Side-chain substitutions in a minibinder against a Mycetocola metallopeptidase

The starting design was an 89-residue minibinder that laid two helices against a metallopeptidase from Mycetocola. Both the structures and the binding outcomes described here were computed, not measured.

Target sequence: MDPRLPPWWGTLFDPSDTAQARVEDDVENADYAAGIVTLGSARWRIRTARLTPTKPGGFVSAWRRGEGGITEPFTADPTLAGMIVFIEDREHRGAFIWDTATLTELGILHSSAHPGKRGFRVYPSWCTGLNRQAEATQRRQAAGFVELRA

Starting design: MRFIIRIGGRRIVLEFDTDDEERARRAAREIFRVLEEIYETATSRDDLVEQLELMIEFFFHHFAKEGESFRLRIYFVDDDNDLSLEEVD

Predicted structure:
Amino acid sequence: MDPRLPPWWGTLFDPSDTAQARVEDDVENADYAAGIVTLGSARWRIRTARLTPTKPGGFVSAWRRGEGGITEPFTADPTLAGMIVFIEDREHRGAFIWDTATLTELGILHSSAHPGKRGFRVYPSWCTGLNRQAEATQRRQAAGFVELRA
Amino acid sequence: MRFIIRIGGRRIVLEFDTDDEERARRAAREIFRVLEEIYETATSRDDLVEQLELMIEFFFHHFAKEGESFRLRIYFVDDDNDLSLEEVD
Repeated sequence: MDPRLPPWWGTLFDPSDTAQARVEDDVENADYAAGIVTLGSARWRIRTARLTPTKPGGFVSAWRRGEGGITEPFTADPTLAGMIVFIEDREHRGAFIWDTATLTELGILHSSAHPGKRGFRVYPSWCTGLNRQAEATQRRQAAGFVELRA
Repeated sequence: MRFIIRIGGRRIVLEFDTDDEERARRAAREIFRVLEEIYETATSRDDLVEQLELMIEFFFHHFAKEGESFRLRIYFVDDDNDLSLEEVD
């Protein structure tokens, strides 16, 4: 029972994958419950979004230590399937499960099309009353979001 | 400690309230690099504002966790100088 995984995490995935799951350190960033989980044959970078009392959604750090100790966005890593971002707000629980292509389309990874992001906000489906820009972000994020039903 | 960043016709003043000078200098270099990136890649005014807001939130989380006495204030002032980073008294 790795503390970087929320207690309810296993209900989102196939039991055969969760039974053999292992978490290793994300050597580039040990912040905010950071790690890499192996689910079946795939390795996923994991994060847990941090809630801000005055803002909807949560904030996620997604950076690595580059040359000279400077923070940089991640680039695509062919050994990883993508990223899983857990989020919990009161009774609401869920995860964004984004493969590498989706991370690139969202502009999180550095690529020829996007500089990448060292941090970003996530807006699960339960967030309402969002401004126009946050709503657009929520729509782009939605395809990978899985909400745990009470 | 104070740092002046000149970028995009603006002067941005960073003020650090800390005894840890090396940490303040590292923070200023990282902020400067990120600001340079934002001004080079933003595609619209809305995109620029979003990227600046994310930068502020990132550095709040990134540096606040490294030291509780570490405070940073950022001021934006109009300026027509070229891109630079300068440490001042």

On the binder's first helix, E30 and R33 lay against target I70, while V34, E37 and T41 faced target R118 and P115. On the second, L54, F58, H61 and H62 met a largely aromatic surface including target F59, W63 and F120, and E57 paired with target K55 and R121. Each candidate was made from the working design, the best at that point, and compared with it. All substitutions were in the binder.

(1) The first candidate combined R26Q, where the arginine had no steady target contact, with E50Q, where the glutamate grazed target Q133. It scored below the starting design. No reliable pose emerged, leaving it unclear which lost charge mattered.

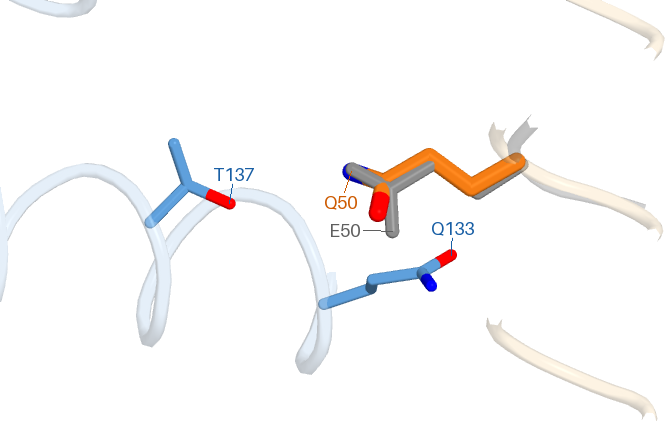
E50Q near target Q133 and T137, with the old side chain gray, the new one orange and target residues blue. Each close-up shows one of several predicted models, with close polar atoms joined by dashes; the description keeps to bonds found in a majority of the models.

(2) E57L replaced the glutamate that formed salt bridges with target K55 and R121, and K65Y altered a loop residue without lasting contacts. The pair was predicted to weaken binding, and the binder's placement became uncertain. Leucine cannot pair with these basic residues, a plausible cause, although K65Y may have contributed.

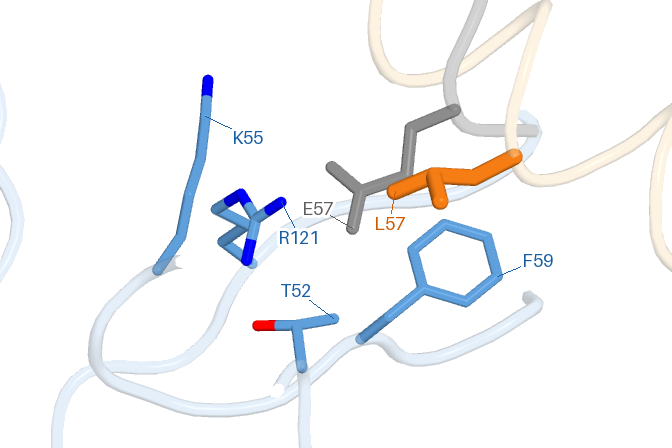
E57L with target T52, K55, F59 and R121.

(3) L54M and F58I changed the second helix, where L54 rested on target K117 and F120, and F58 on target W63, T71 and R118. This candidate scored below the working design and gave no dependable pose. A smaller, branched isoleucine might fill the ring's space poorly, but the two effects could not be separated.

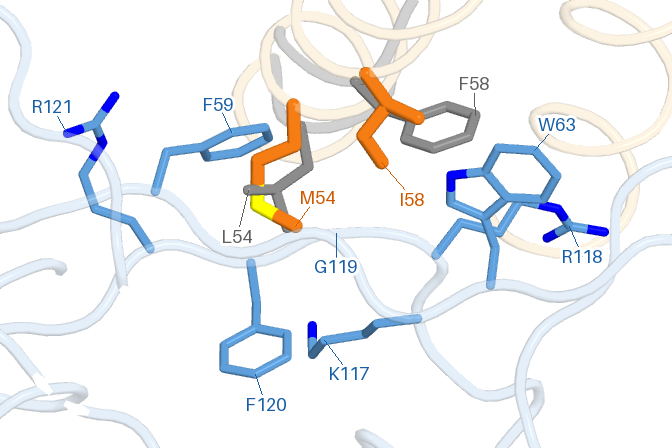
F58I and L54M with target F59, W63, K117, R118, G119, F120 and R121.

(4) R26H and D46S, one on each helix, replaced residues with no consistent hold on the target. Binding was predicted to weaken. The complex could not be modelled with confidence, and the earlier contacts offered no explanation.

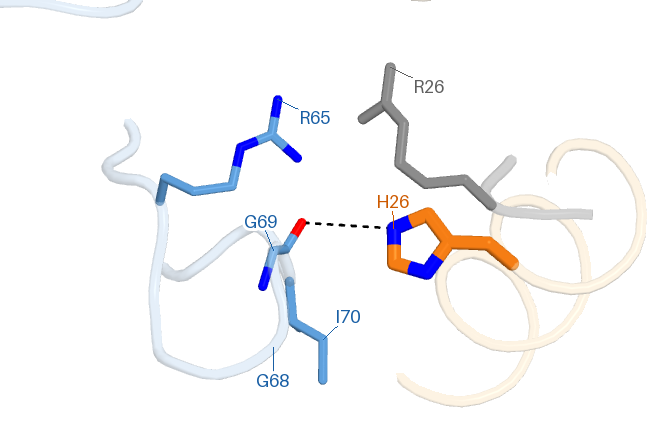
R26H near target R65, G68, G69 and I70.

(5) E30L was paired with L54K. The glutamate had formed a salt bridge with target R65, packed against I70 and hydrogen-bonded to T71; the leucine had touched target K117 and F120. The result scored below the working design, without a trustworthy pose. Either the loss of polar bonds or a lysine placed beside target K117 could have been responsible.

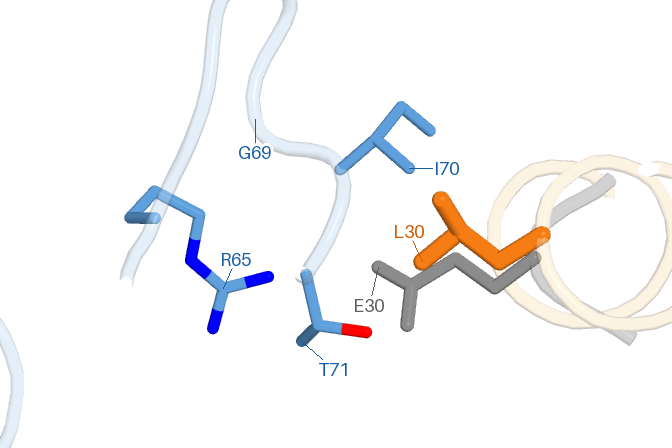
E30L with target R65, G69, I70 and T71, the variant laid onto the earlier design's pose.

(6) E21R and V34A both fell in the first helix, where E21 had no steady contact and V34 leaned on target R118. The candidate scored above the working design and replaced it. R21 made no lasting contact and A34 only brushed R118, but binder F59 now packed against that arginine, while binder E57 lost its packing on target R121. The smaller alanine may have made room around R118, though neither substitution was tested alone.

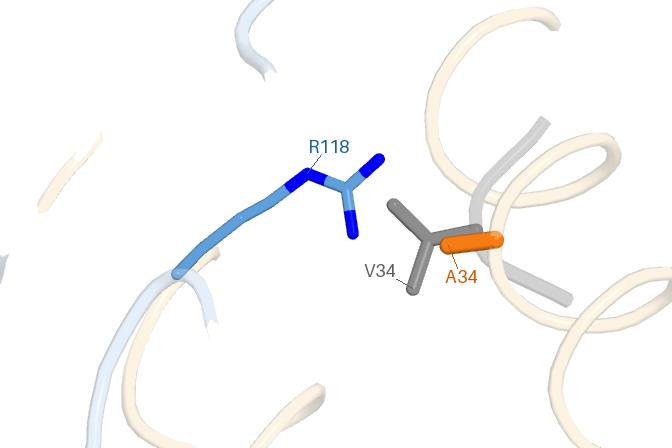
V34A beside target R118.

(7) E37Y was combined with L54M, at positions that had packed against target P115 and against target K117 and F120, respectively. Predicted binding weakened sharply, and no convincing pose remained. Tyrosine may have been too bulky or may have removed a useful charge near target R118, but methionine could equally have been at fault.

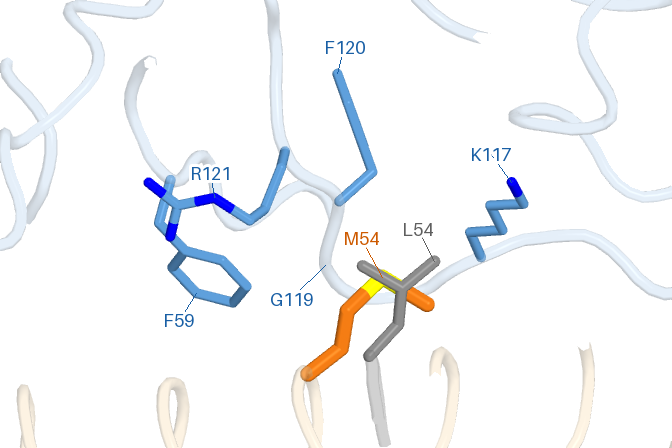
L54M with target F59, K117, G119, F120 and R121.

(8) G9E altered a loop glycine without steady contacts, and L54N replaced the leucine lying on target K117 and F120. Together they scored far above the working design, and both were carried forward. E9 did not engage the target. N54 kept the contact with F120 but left K117, which formed a salt bridge with binder E50 as that glutamate gave up a hydrogen bond to target Q133. A compact polar residue may have suited this charged neighborhood better than leucine, methionine or lysine, although a contribution from G9E could not be excluded.

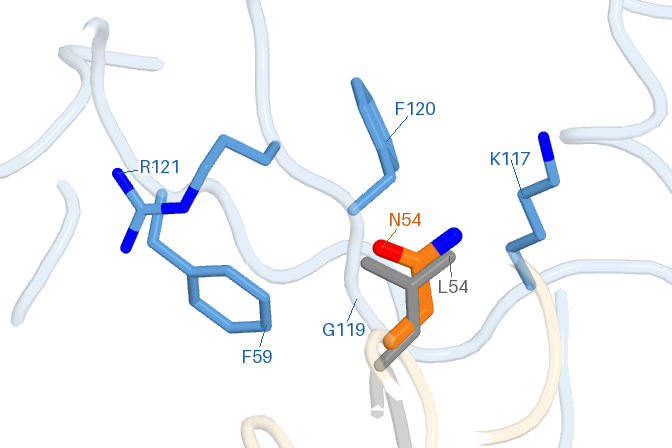
L54N with target F59, K117, G119, F120 and R121.

(9) R33N removed an arginine that packed on target I70 and paired with E72, while H62L removed a histidine touching target W63 and T71. The combination was predicted to weaken binding. N33 scarcely reached I70 and had no salt bridge, and L62 retained only W63. Both losses could have counted.

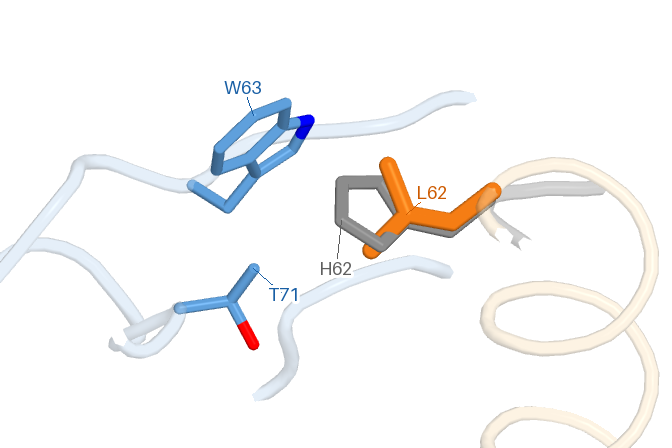
H62L with target W63 and T71.

(10) F59L alone changed the binder phenylalanine resting on target R118. It scored far below the working design. L59 had no steady contact. Binder M55 now met R118 and N54 touched target K117, but binder D46 lost its bonds to target R132 and Q133, and E50 its salt bridge to K117. An aromatic face against the arginine probably helped to seat the whole helix.

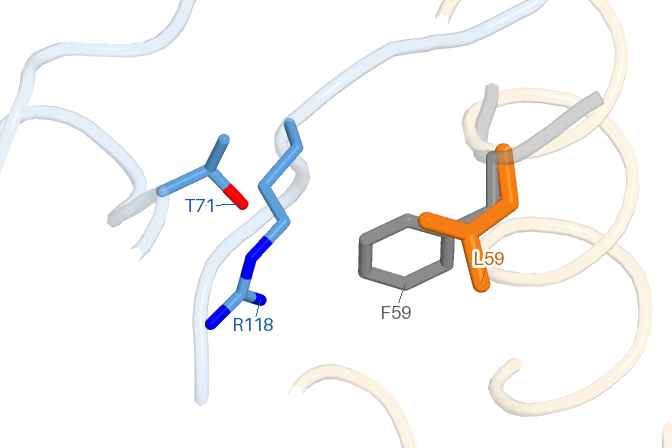
F59L with target T71 and R118.

(11) Q51D replaced a second-helix glutamine that only skimmed target P115. This substitution was predicted to strengthen binding and entered the working design. D51 formed a salt bridge with target K117, binder E50 packed against the same lysine, and binder N54 gained a hydrogen bond to the backbone of target R121. The added negative charge most likely secured K117 and helped its neighbors settle.

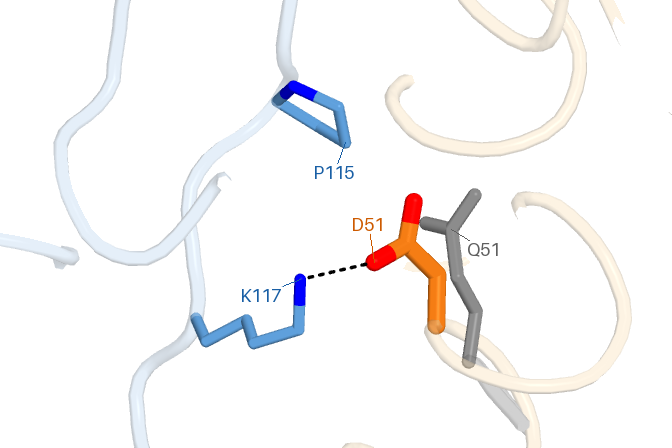
Q51D with target P115 and K117.

(12) I56V in the second helix and E68H in a loop involved residues with no regular target contact. The candidate scored below the working design. Neither new residue engaged the target; binder K65 gained a salt bridge with target D31, while binder D46 lost its backbone hydrogen bond to target Q133. Any cause appeared to be indirect.

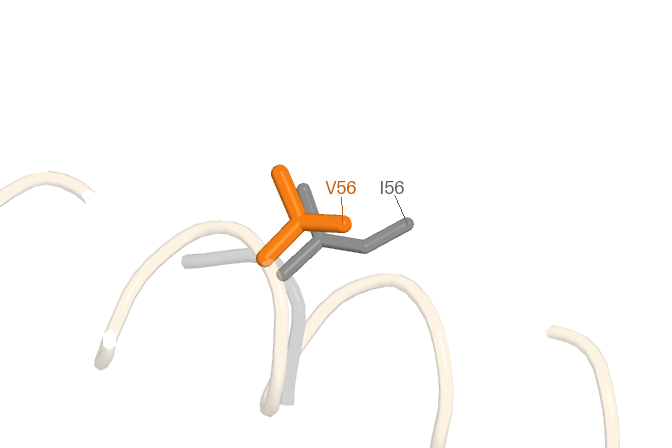
I56V, with no target residue close enough to be drawn.

(13) E37H and E50D changed glutamates that by then formed salt bridges with target R118 and R140, respectively, with E50 also lying against target K117. Weaker binding was predicted. H37 packed on target P115, as did binder D51, and D50 paired with K117, but both arginine bridges were gone. Histidine lacked the negative charge, and aspartate was probably too short to reach R140.

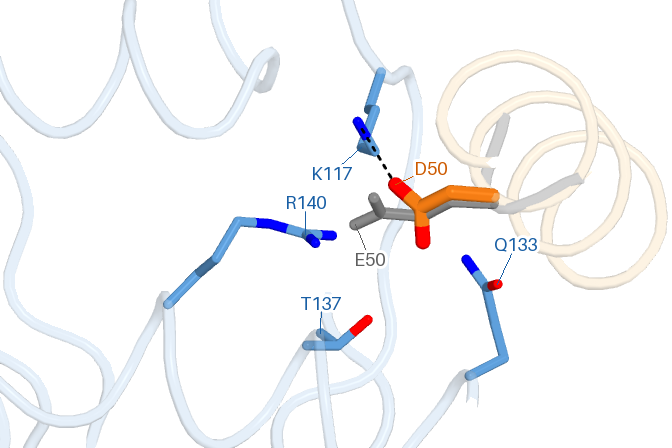
E50D with target K117, Q133, T137 and R140.

(14) F63K put a lysine in place of a second-helix phenylalanine that had no steady target contact. It was predicted to weaken binding greatly. K63 made no lasting contact either, yet binder R33 left target I70, D46 lost its bond to target Q133, and E50 shifted from target K117 toward Q133 and T137. The phenylalanine may have supported the binder's own fold.

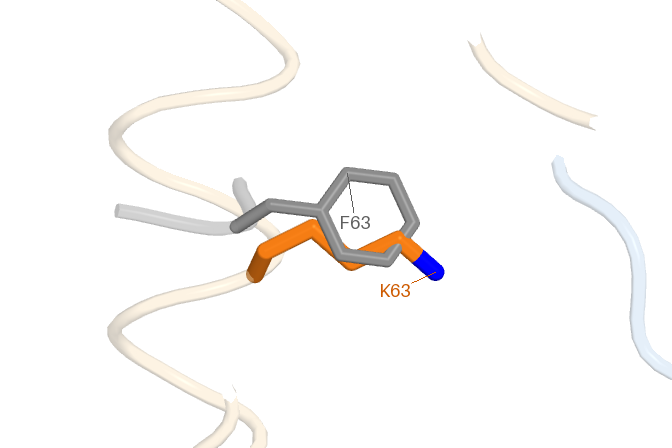
F63K, with no target residue near enough to be drawn.

(15) E30A was joined with E57L. E30 had packed on target I70 and hydrogen-bonded to T71, including its backbone, while E57 had paired with target K55 and R121. The candidate scored far below the working design and could not be placed reliably. As in candidates 2 and 5, nonpolar replacements could not supply the glutamates' polar bonds, which may explain the decline.

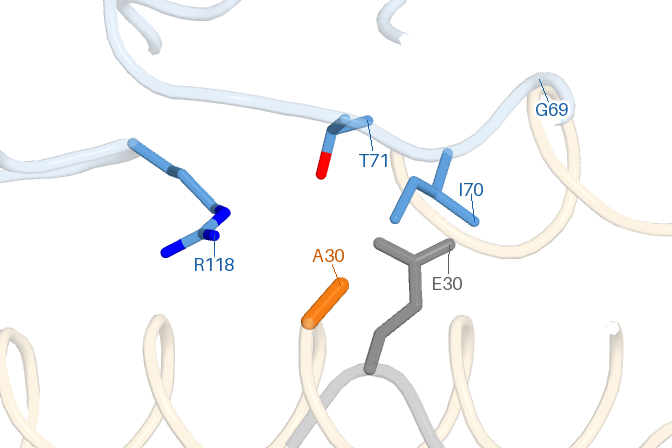
E30A with target G69, I70, T71 and R118.

(16) E50T alone replaced the glutamate that lay along target K117 and paired with R140. A large loss of binding strength was predicted. T50 made only a hydrogen bond to target Q133. Taken with the glutamine and aspartate variants, this suggested that the position needed both length and negative charge.

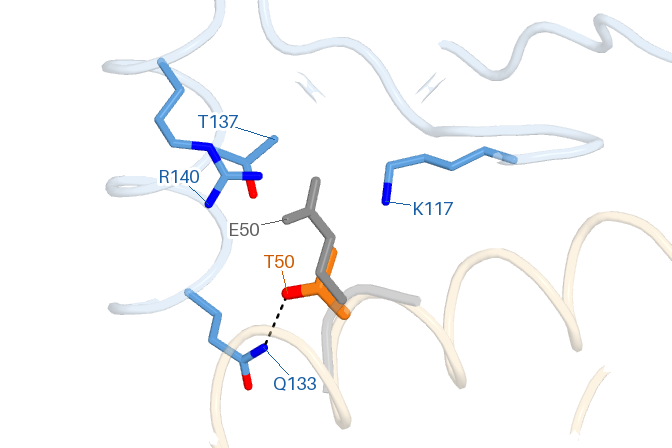
E50T with target K117, Q133, T137 and R140.

(17) H62L, at the histidine touching target W63 and T71, was combined with K65S, at a loop lysine without steady contacts. This pair scored below the working design. L62 again kept only W63, and S65 grazed target D31. Binder E37 traded its salt bridge with target R118 for packing on P115, while binder R33 and E50 slipped off target I70 and K117. Histidine may have fitted beside the polar T71 better than leucine, though it was never changed alone.

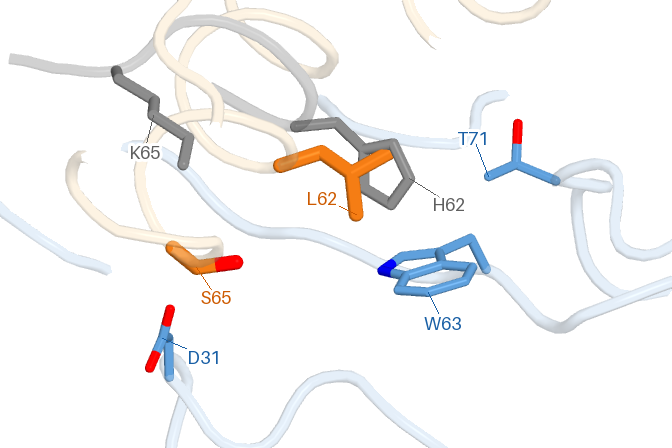
H62L and K65S with target D31, W63 and T71.

(18) L35A in the first helix and F76R in the third strand replaced hydrophobic residues that had no sustained target contact. They were predicted to weaken binding. Neither replacement engaged the target, but binder R33 and E50 lost their packing on target I70 and K117. Disturbed packing within the binder was a possible cause.

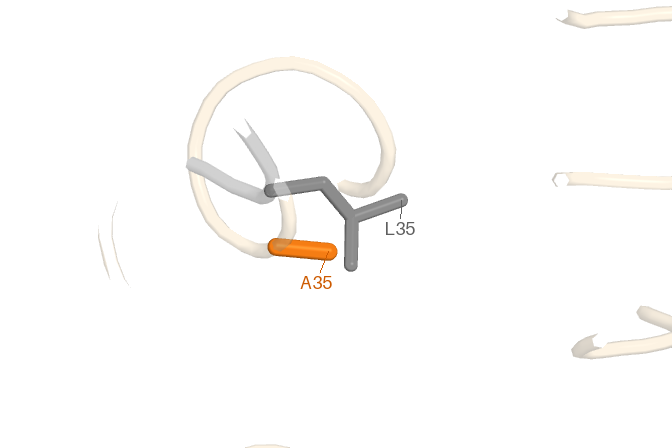
L35A, with no target residue close enough to be drawn.

The best design overall was candidate 11, carrying G9E, E21R, V34A, Q51D and L54N. It scored far above the starting design, and its interface was predicted with confidence.

Final design: MRFIIRIGERRIVLEFDTDDRERARRAAREIFRALEEIYETATSRDDLVEDLENMIEFFFHHFAKEGESFRLRIYFVDDDNDLSLEEVD

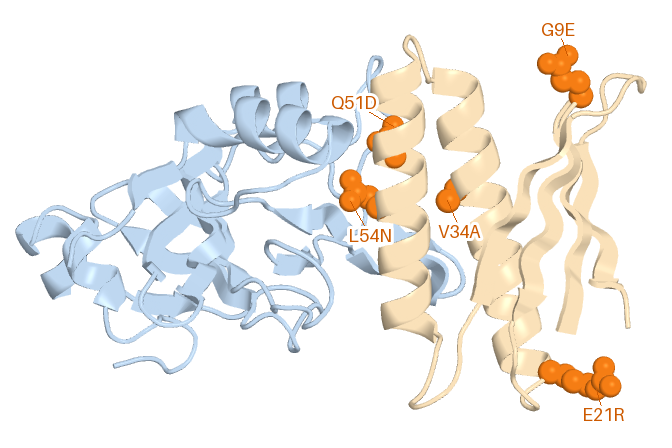
The whole final complex, with the target pale blue, the binder pale orange and the side chains that differ from the start as orange spheres.

The predictions favored a binder that met this target's basic residues with acidic ones. Single substitutions supported a long glutamate at binder position 50, reaching target K117 and R140, and an aspartate at 51, paired with K117. The modelled interface also placed binder D46 against target R132, E37 against R118, and E57 against K55 and R121. Binder E30 hydrogen-bonded to target T71, and binder R33 paired with target E72.

Between these charges, the predictions favored rings: binder F59 on target R118, binder F58 against target F59, W63 and R118, and binder H62 beside target W63 and T71. Of these, only position 59 was tested alone. A small alanine at 34 and a polar asparagine at 54 were also favored, each as part of a pair. The changes to avoid were neutralizing or shortening the interface glutamates, exchanging the rings for aliphatic side chains, and placing charge at hydrophobic positions such as binder F63, which mattered even without steady target contact.